Engineer: The target is a DUF5063 domain-containing protein from Bacteroidota.

Target sequence: MQNLTKEIQSLLESKETQDFLKVARGFIELIESKEIKEKEFYPEIHKKLTELYNVGISLKSVELIHSSEKSEFETVIREKLKEQNVNLISSLGKDCFYWEVFDPTYEKENEPTQGWLVDDVADIYADLKEELYKIDQIGTDEAIEDGLWQLKFGFTSHWGNHCVNAIRALHYIYYDGKTTM

Starting minibinder sequence: PRSAKQKRVLIKKILRYIRRRLRSSREFRFRFKGMTLKEIIKPVLAPQGQDDFLDDIDLDDFDFDEDDFRV

Modelled complex:
């Protein structure tokens, strides 16, 4: 049995954290499912991405009480997880490229660059899975704190942007006016 | 209020995160191109109201290779 401090247990059991973990686990389950058919995968992913982004907004900032300068939870599994997921998603066979601009705030001059829906989904999956390992498998105060901190920081700086890009790309794929004829 | 130790832990975790993502993310490489460590960390801290943490933190004390952030 894990002997968690009251502070970490309260954080873990908060509504915002539990809502996020539930949705994040559902997203991972969908990606890892071997039963999903090509036509059903992207509509379900579209739905899950909107749910995931919504609960990501509500994640609380995490105070670093149990971490130290020498603490390191970097796992070796992220790149392996991304590679496996890219292979799975790529087999679904759909035009998944789109145009994006890094940093759309108009404060810098930016060139269009190629976005890739498969990369978006694989990056989100790998980020979530890595941090859930710390929370679900390591399960110490320090590991849970780090995992939740990384999830919120990654929402603002990495996987949250992948969510927005993927949601927009999927919307365009299904609802662009070019195919109404 | 956060102690100097807590501030150093936070800064170190942010810089480690960014360094790791620079190896795998074109967006991170674009966002942080040509920046010093102070230029990288200060805007990340500002949305949280924590950009004044750098006033009493010597970034030279951290064991980071600046070349890891120049990709």
């Amino acid at each position: 049995m894990q002997n968690l401090t009251k502070e970490i247990q309260s954080l873990l059991e908060s509504k915002e954290t539990q809502d996020f973990l539930k949705v994040a686990r559902g997203f991972i389950e969908l990606i890892e499912s071997k039963e999903i058919k090509e036509k059903e995968f992207y509509p379900e992913i579209h739905k899950k991405l909107t749910e995931l982004y919504n609960v990501g907004i509500s994640l609380k900032s995490v105070e670093l009480i149990h971490s130290s300068e020498k603490s390191e939870f970097e796992t070796v599994i992220r790149e392996k997880l991304k590679e496996q997921n890219v292979n799975l998603i790529s087999s679904l066979g759909k035009d998944c490229f789109y145009w994006e601009v890094f940093d759309p705030t108009y404060e810098k001059e930016n060139e269009p660059t190629q976005g890739w829906l498969v990369d978006d989904v694989a990056d989100i999956y790998a980020d979530l899975k890595e941090e859930l390992y710390k929370i679900d498998q390591i399960g110490t105060d320090e590991a849970i704190e780090d995992g939740l901190w990384q999830l919120k920081f990654g929402f603002t700086s990495h996987w949250g942007n992948h969510c927005v890009n993927a949601i927009r790309a999927l919307h365009y794929i299904y609802y662009d006016g070019k195919t109404t004829m | 209020p956060r102690s100097a130790k807590q501030k150093r832990v936070l800064i170190k975790k942010i810089l480690r995160y960014i360094r790791r993502r620079l190896r795998s993310s074109r967006e991170f490489r674009f966002r942080f191109k040509g920046m010093t460590l102070k230029e990288i960390i200060k805007p990340v801290l500002a949305p949280q109201g924590q950009d004044d943490f750098l006033d009493d933190i010597d970034l030279d004390d951290f064991d980071f290779d600046e070349d890891d952030f120049r990709v």

All structures and binding effects here are model predictions, and experiments might show otherwise.

What happens with Tyr17→Val and Glu27→Asp in the binder?

Analyst: This candidate is a poorer predicted binder than the start. In the first helix, Tyr17 lies against the target's Gln150, Phe153 and Gly154, while valine reaches only Phe153. In the second, Asp27 still touches the target's Phe102 but loses glutamate's hydrogen bond to Asn161. Both replacements may simply be too short.

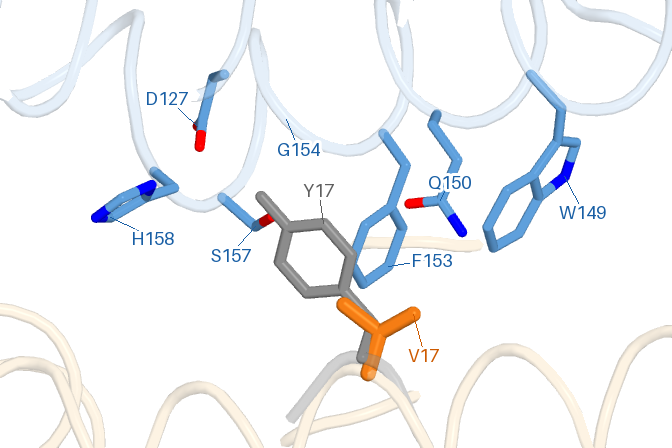
Tyr17→Val near the target's Gln150, Phe153 and Gly154, with the old side chain gray, the new one orange and target residues blue. Only one of the repeated predictions is pictured each time, with dashes for its possible hydrogen bonds; the text goes by what most predictions agree on, which may be fewer bonds.

Engineer: Back on the starting design, what about Leu10→Phe and Lys13→Met?

Analyst: The modelled interaction gets much weaker. Phe10 keeps leucine's contact with the target's Trp149 but leaves Leu64. Met13 stays against both, yet cannot form lysine's salt bridge to Asp146. The binder's Arg16 takes over that bridge while losing its hydrogen bond to the target's Glu69 backbone, suggesting a disturbed fit along the first helix.

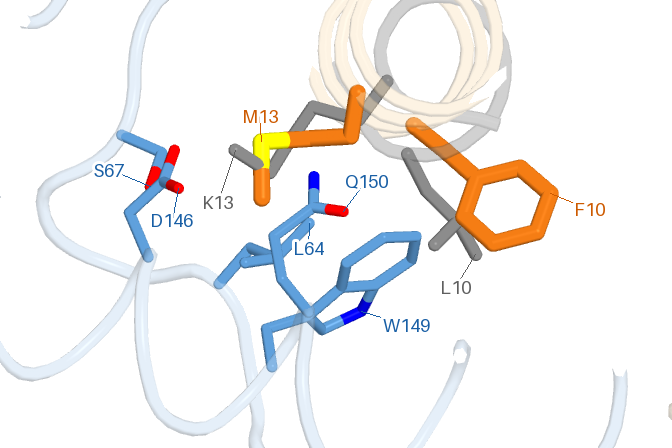
Leu10→Phe and Lys13→Met beside the target's Leu64, Asp146 and Trp149.

Engineer: And Ile14→His with Arg21→Tyr?

Analyst: They are predicted to impair binding severely, and the binder shifts. His14 puts a polar ring against the target's Trp149 and Phe153, which probably suit isoleucine better. Tyr21 still touches the target's His158, but arginine's hydrogen bond to it and salt bridge to Asp127 are gone.

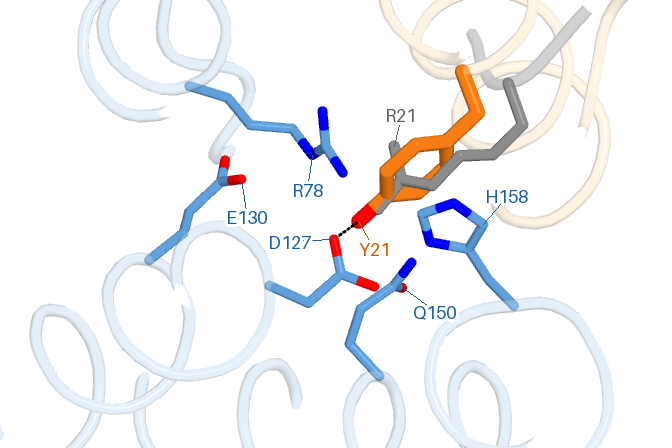
Arg21→Tyr near the target's Asp127 and His158.

Engineer: What do Phe30→Arg and Val44→Leu do?

Analyst: The pair is expected to enhance affinity and becomes the best design so far. In the second helix, Arg30 retains phenylalanine's contact with the target's Phe102, gives up Asn110 and hydrogen-bonds to the Gln114 backbone. In the third, Leu44 extends valine's reach from the target's Phe153 to Ser157. Either the polar anchor or the fuller packing could be responsible.

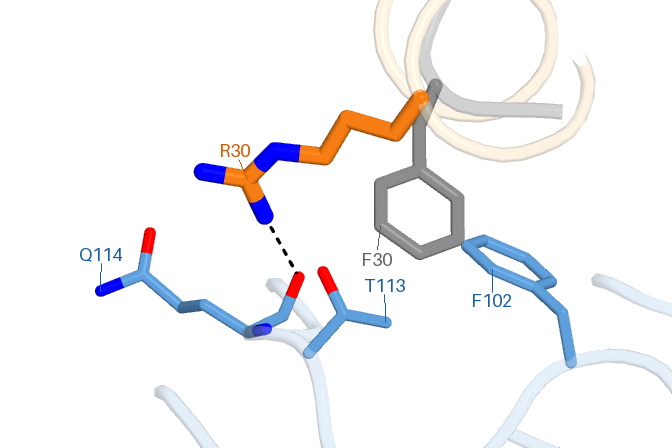
Phe30→Arg by the target's Phe102 and Gln114, with the old binder laid onto the new pose.

Engineer: Building on that, how do Arg16→Met and Arg20→His fare?

Analyst: Predicted binding is about the same, so neither is kept. Met16 rests on the target's Glu72 without arginine's salt bridge or its hydrogen bonds to the Glu69 and Ser71 backbone. His20 turns a salt bridge with the target's Glu130 into a hydrogen bond. These charges seem dispensable, perhaps because water competes for their partners.

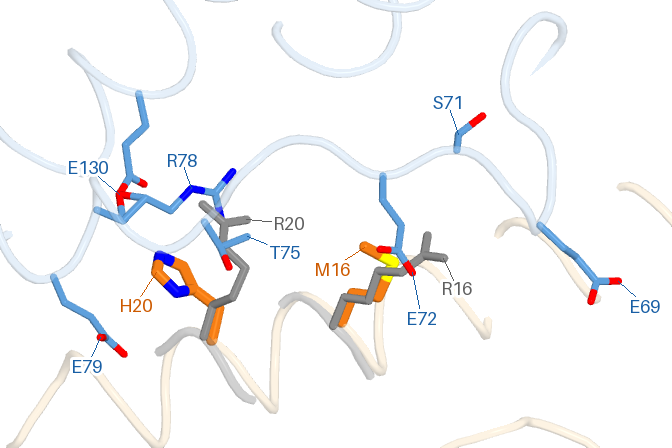
Arg16→Met and Arg20→His near the target's Glu69, Ser71, Glu72 and Glu130.

Engineer: Suppose Gln6→Lys comes with Arg30→Phe.

Analyst: That is expected to reduce affinity relative to the best design so far. Lys6 forms a salt bridge to the target's Glu63 where glutamine had no lasting contact. However, Phe30 loses the bond to the target's Gln114 backbone, and the binder's Ser25 releases the target's Asp123 and His158. This supports arginine at position 30 without isolating its effect.

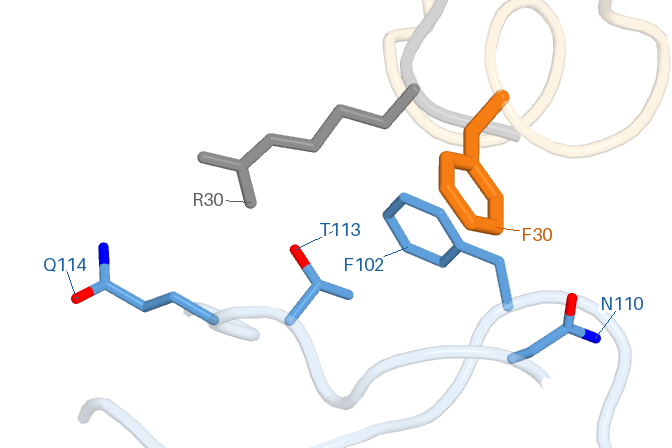
Arg30→Phe beside the target's Phe102 and Gln114.

Engineer: How about Arg19→Asn and Glu27→Tyr?

Analyst: The modelled interaction hardly changes, and the pair is set aside. Arg19 only grazes the target's Glu72, and asparagine makes no consistent contact. Tyr27 preserves glutamate's contacts with the target's Phe102 and His162 and its hydrogen bond to Asn161, and now packs against Asn161 too.

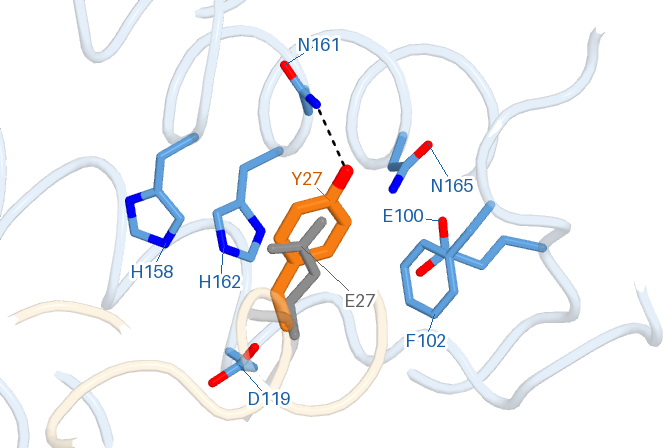
Glu27→Tyr among the target's Phe102, Asn161 and His162.

Engineer: What follows from Tyr17→Gln and Arg21→Val?

Analyst: This is a far poorer predicted binder, with no reliable placement on the target. The edits remove the ring lying on the target's Phe153, Gly154 and His158, along with the charge pairing with Asp127. These neighbors on the first helix may together anchor the binder.

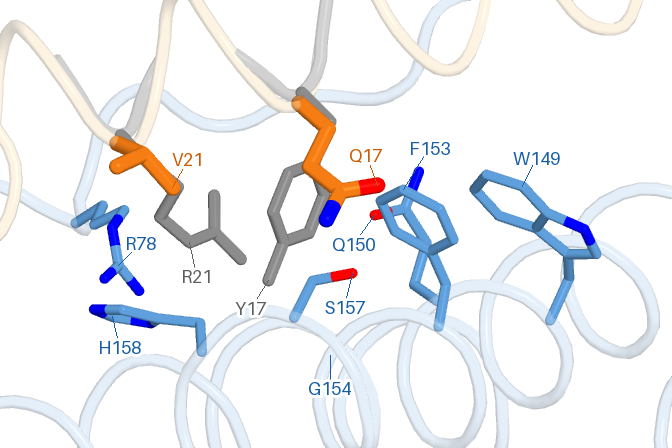
Tyr17→Gln and Arg21→Val near the target's Phe153 and His158, with the variant laid onto the earlier design's pose.

Engineer: And Arg8→Tyr with Leu44→His?

Analyst: Together they are predicted to impair binding. Tyr8 touches the target's Glu69 but lacks arginine's salt bridge to it. His44 meets the target's Phe153 and Ser157 as leucine does, though a polar ring may suit that patch less well. The binder's Ser25 also loses its bond to the target's Asp123.

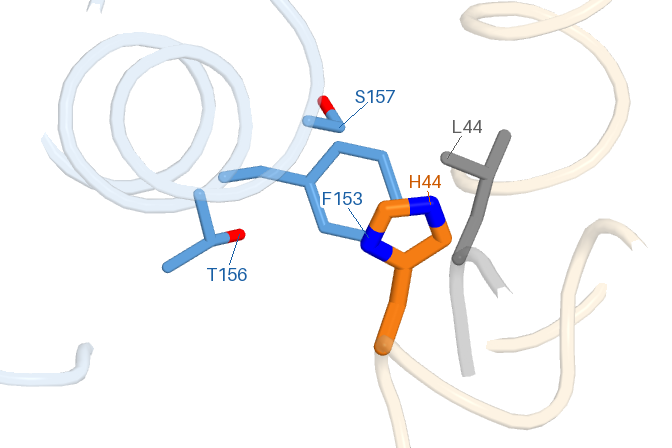
Leu44→His against the target's Phe153 and Ser157.

Engineer: What if the edits are Arg8→Ile and Arg16→Gln?

Analyst: Expected affinity stays roughly level, and the best design so far stands. Ile8 touches the target's Glu69 without a salt bridge, while Gln16 merely brushes Glu69, Ser71 and Glu72, giving up arginine's polar bonds. This acidic loop appears to need neither charge, which points toward His44 in the previous candidate, although tyrosine could have its own cost.

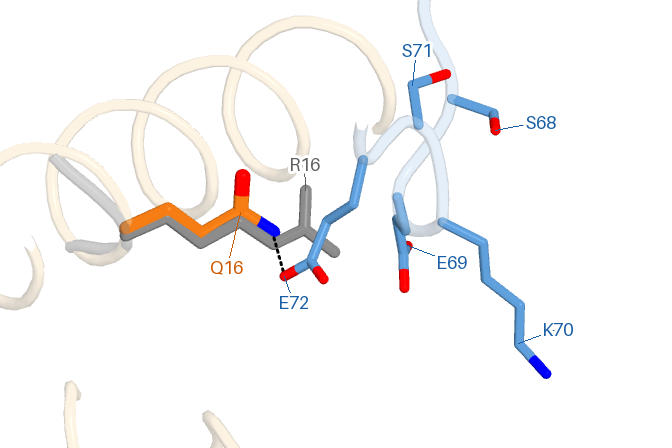
Arg16→Gln beside the target's Glu69, Ser71 and Glu72.

Engineer: Where do Arg21→His and Arg30→Gln lead?

Analyst: Predicted affinity falls sharply, and no dependable pose emerges. The edits replace the arginine that pairs with the target's Asp127 and the one that reaches the Gln114 backbone. Shorter, largely neutral side chains probably cannot fill those roles, but their shares of the loss are unknown.

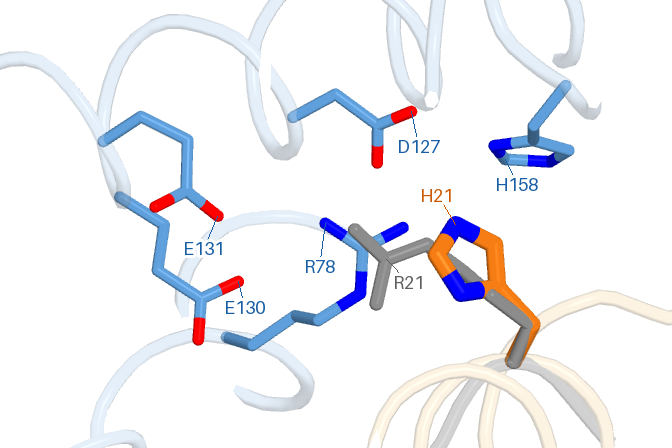
Arg21→His near the target's Asp127 and His158, with the variant laid onto the earlier design's pose.

Engineer: What about Val9→His and Ser25→Asn?

Analyst: The modelled interaction becomes far weaker, leaving the binder's position uncertain. Val9 sits against the target's Ser67 and Ser68. Ser25, in the loop between the first two helices, hydrogen-bonds to the target's Asp123 and His158. Larger side chains might crowd either site.

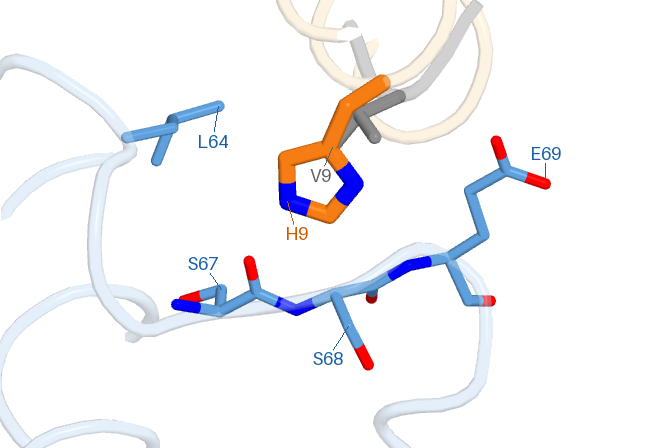
Val9→His by the target's Ser67 and Ser68.

Engineer: And Phe28→Trp together with Leu44→Gln?

Analyst: The result is a poorer predicted binder. Trp28 leaves phenylalanine's place on the target's His158 and bonds to the Ser157 backbone. Gln44 stays on the target's Phe153 and hydrogen-bonds to Ser157. Meanwhile the binder's Ser25 loses its hold on the target's Asp123 and His158, which may outweigh the new bonds.

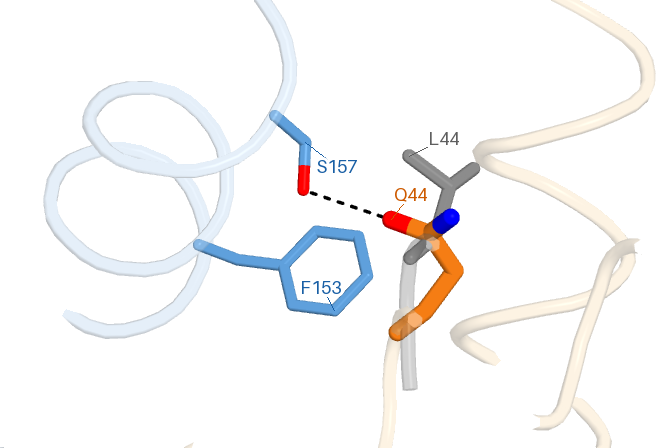
Leu44→Gln next to the target's Phe153 and Ser157.

Engineer: How does Arg16→Tyr with Arg30→Ser turn out?

Analyst: It is expected to reduce affinity greatly, and the binder docks differently. Position 16 moves from the target's acidic loop to Phe102, His158, Asn161 and His162, while Ser30 has no stable contact. Since methionine and glutamine are tolerated at 16, the likelier causes are losing Arg30 or tyrosine favoring another site.

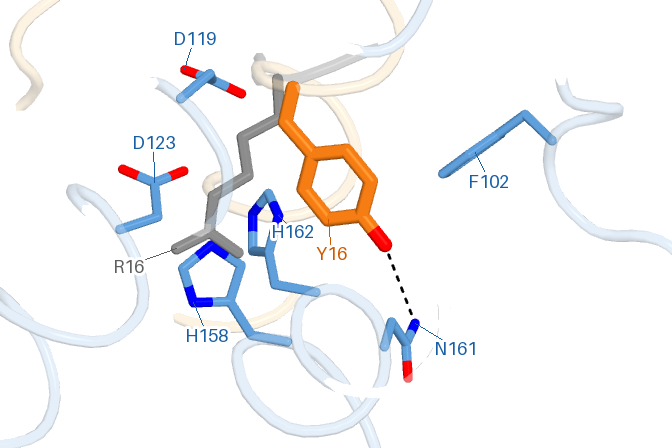
Arg16→Tyr near the target's Phe102, Asn161 and His162, with the old binder laid onto the new pose.

Engineer: What comes of Ser24→Ala and Leu44→Phe?

Analyst: The modelled interaction weakens. Position 24, at the end of the first helix, scarcely meets the target either way. Phe44 contacts the target's Phe153 and Ser157 just as leucine does, so the direct contacts explain little. Its bulk may unsettle the fit, since the binder's Glu27 loses the target's Phe102 and Asn161 and lies near the like-charged Glu100 and Asp119.

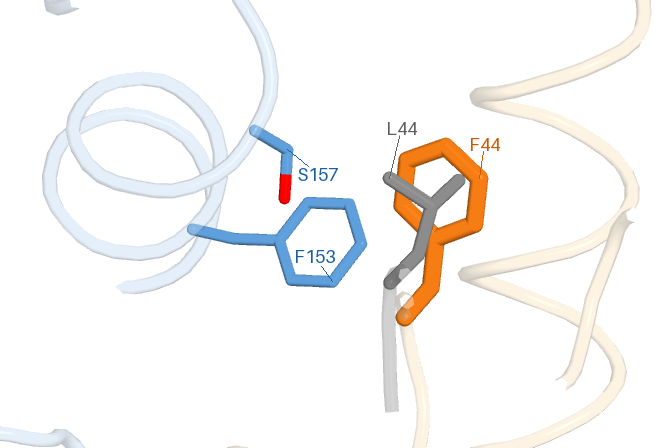
Leu44→Phe against the target's Phe153 and Ser157.

Engineer: And Lys12→Ala with Glu27→Tyr?

Analyst: These are predicted to improve binding, and both join Arg30 and Leu44 in the best design so far. Ala12 touches the target's Glu69 as lysine did. Tyr27 again adds packing on the target's Asn161 and removes a negative charge from an acidic neighborhood, while the binder's Arg31 gains a salt bridge to the target's Asp103. Tyr27 brought no net gain alongside Asn19, however, so it cannot take sole credit. Alanine may help by stabilizing the helix.

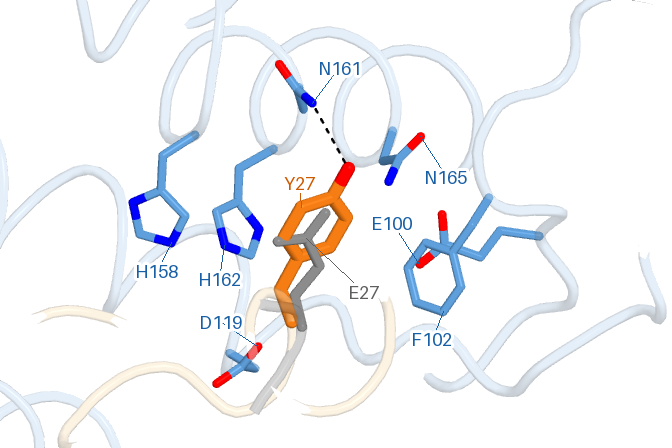
Glu27→Tyr near the target's Glu100, Phe102, Asp119 and Asn161.

Engineer: From there, what do Tyr17→Glu and Arg23→Ile do?

Analyst: They are expected to reduce affinity. Glu17 gains a salt bridge to the target's Arg78 and a hydrogen bond to Gln150 and stays on Phe153, but loses tyrosine's contact with His158. Position 23 only skims the target's Glu79 before and after. The new polar bonds seem a poor substitute for the ring.

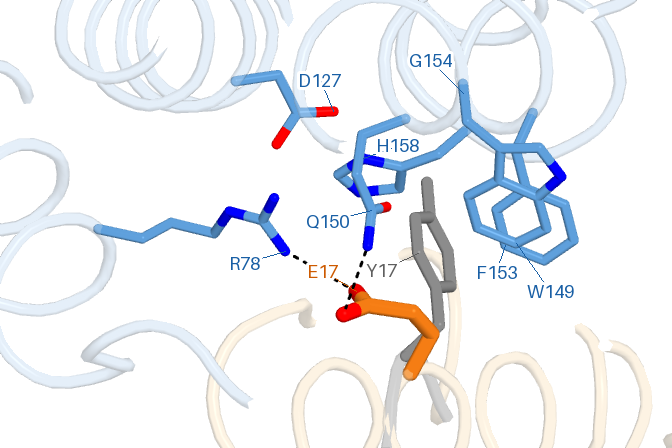
Tyr17→Glu among the target's Arg78, Gln150, Phe153 and His158.

Engineer: How about Arg20→Ala and Tyr27→Phe?

Analyst: Predicted binding is essentially unchanged, so neither is adopted. Arg20 has little contact with the target in this design, as does alanine. Phe27 loses the hydrogen bond to the target's Asn161 but still packs against it, Phe102 and His162, and adds His158. The hydroxyl therefore looks optional.

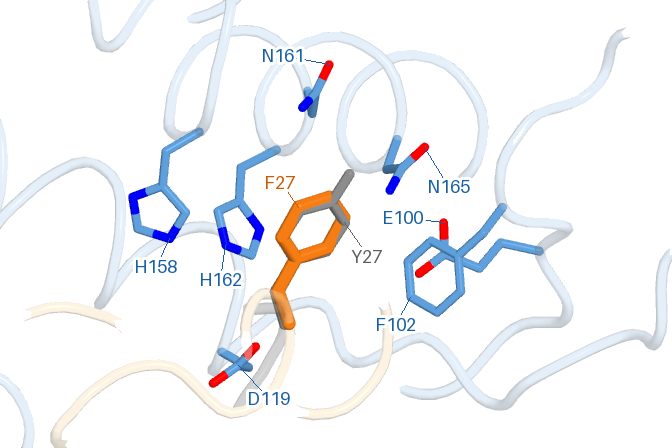
Tyr27→Phe beside the target's Phe102, His158, Asn161 and His162.

Engineer: Which design is best overall?

Analyst: The one carrying Lys12→Ala, Glu27→Tyr, Phe30→Arg and Val44→Leu. It is a better predicted binder than the start, with a confidently modelled interface.

Final sequence: PRSAKQKRVLIAKILRYIRRRLRSSRYFRRRFKGMTLKEIIKPLLAPQGQDDFLDDIDLDDFDFDEDDFRV

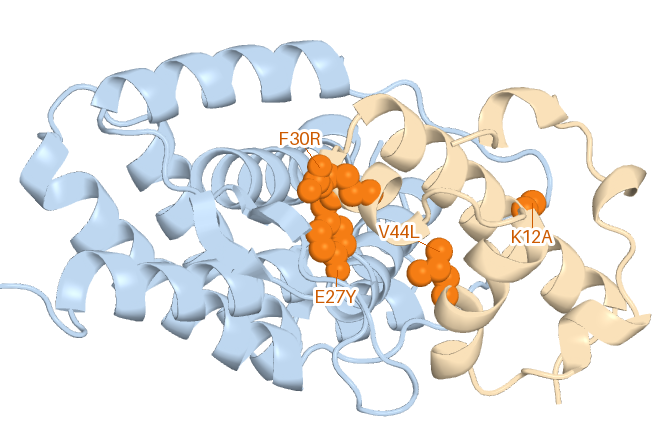
The whole final complex, with the target pale blue, the binder pale orange and side chains that differ from the start as orange spheres.

Engineer: So what does this target want from a binder?

Analyst: With the caution that edits come in pairs, the predictions favor a first helix with aliphatic Leu10 and Ile14 on the target's Trp149, aromatic Tyr17 over Phe153 and His158, and positive Lys13 and Arg21 reaching Asp146 and Asp127. They also favor keeping the binder's Val9 and Ser25 small, with the serine bonded to the target's Asp123 and His158.

Around the target's Phe102, they support an aromatic ring at binder position 27 and an arginine at 30 long enough to reach the Gln114 backbone. The binder's Phe28 is best left on the target's His158, and leucine at 44, by Ser157, fares better than polar or aromatic replacements.

Binder positions 8, 12, 16, 19 and 20 can give up their charge, though the candidates with tyrosine at 8 or 16 are poorer predicted binders. The main things to avoid are replacing Tyr17, Arg21 or Arg30, and adding polar bonds at the expense of the contacts around the target's Phe153 and His158.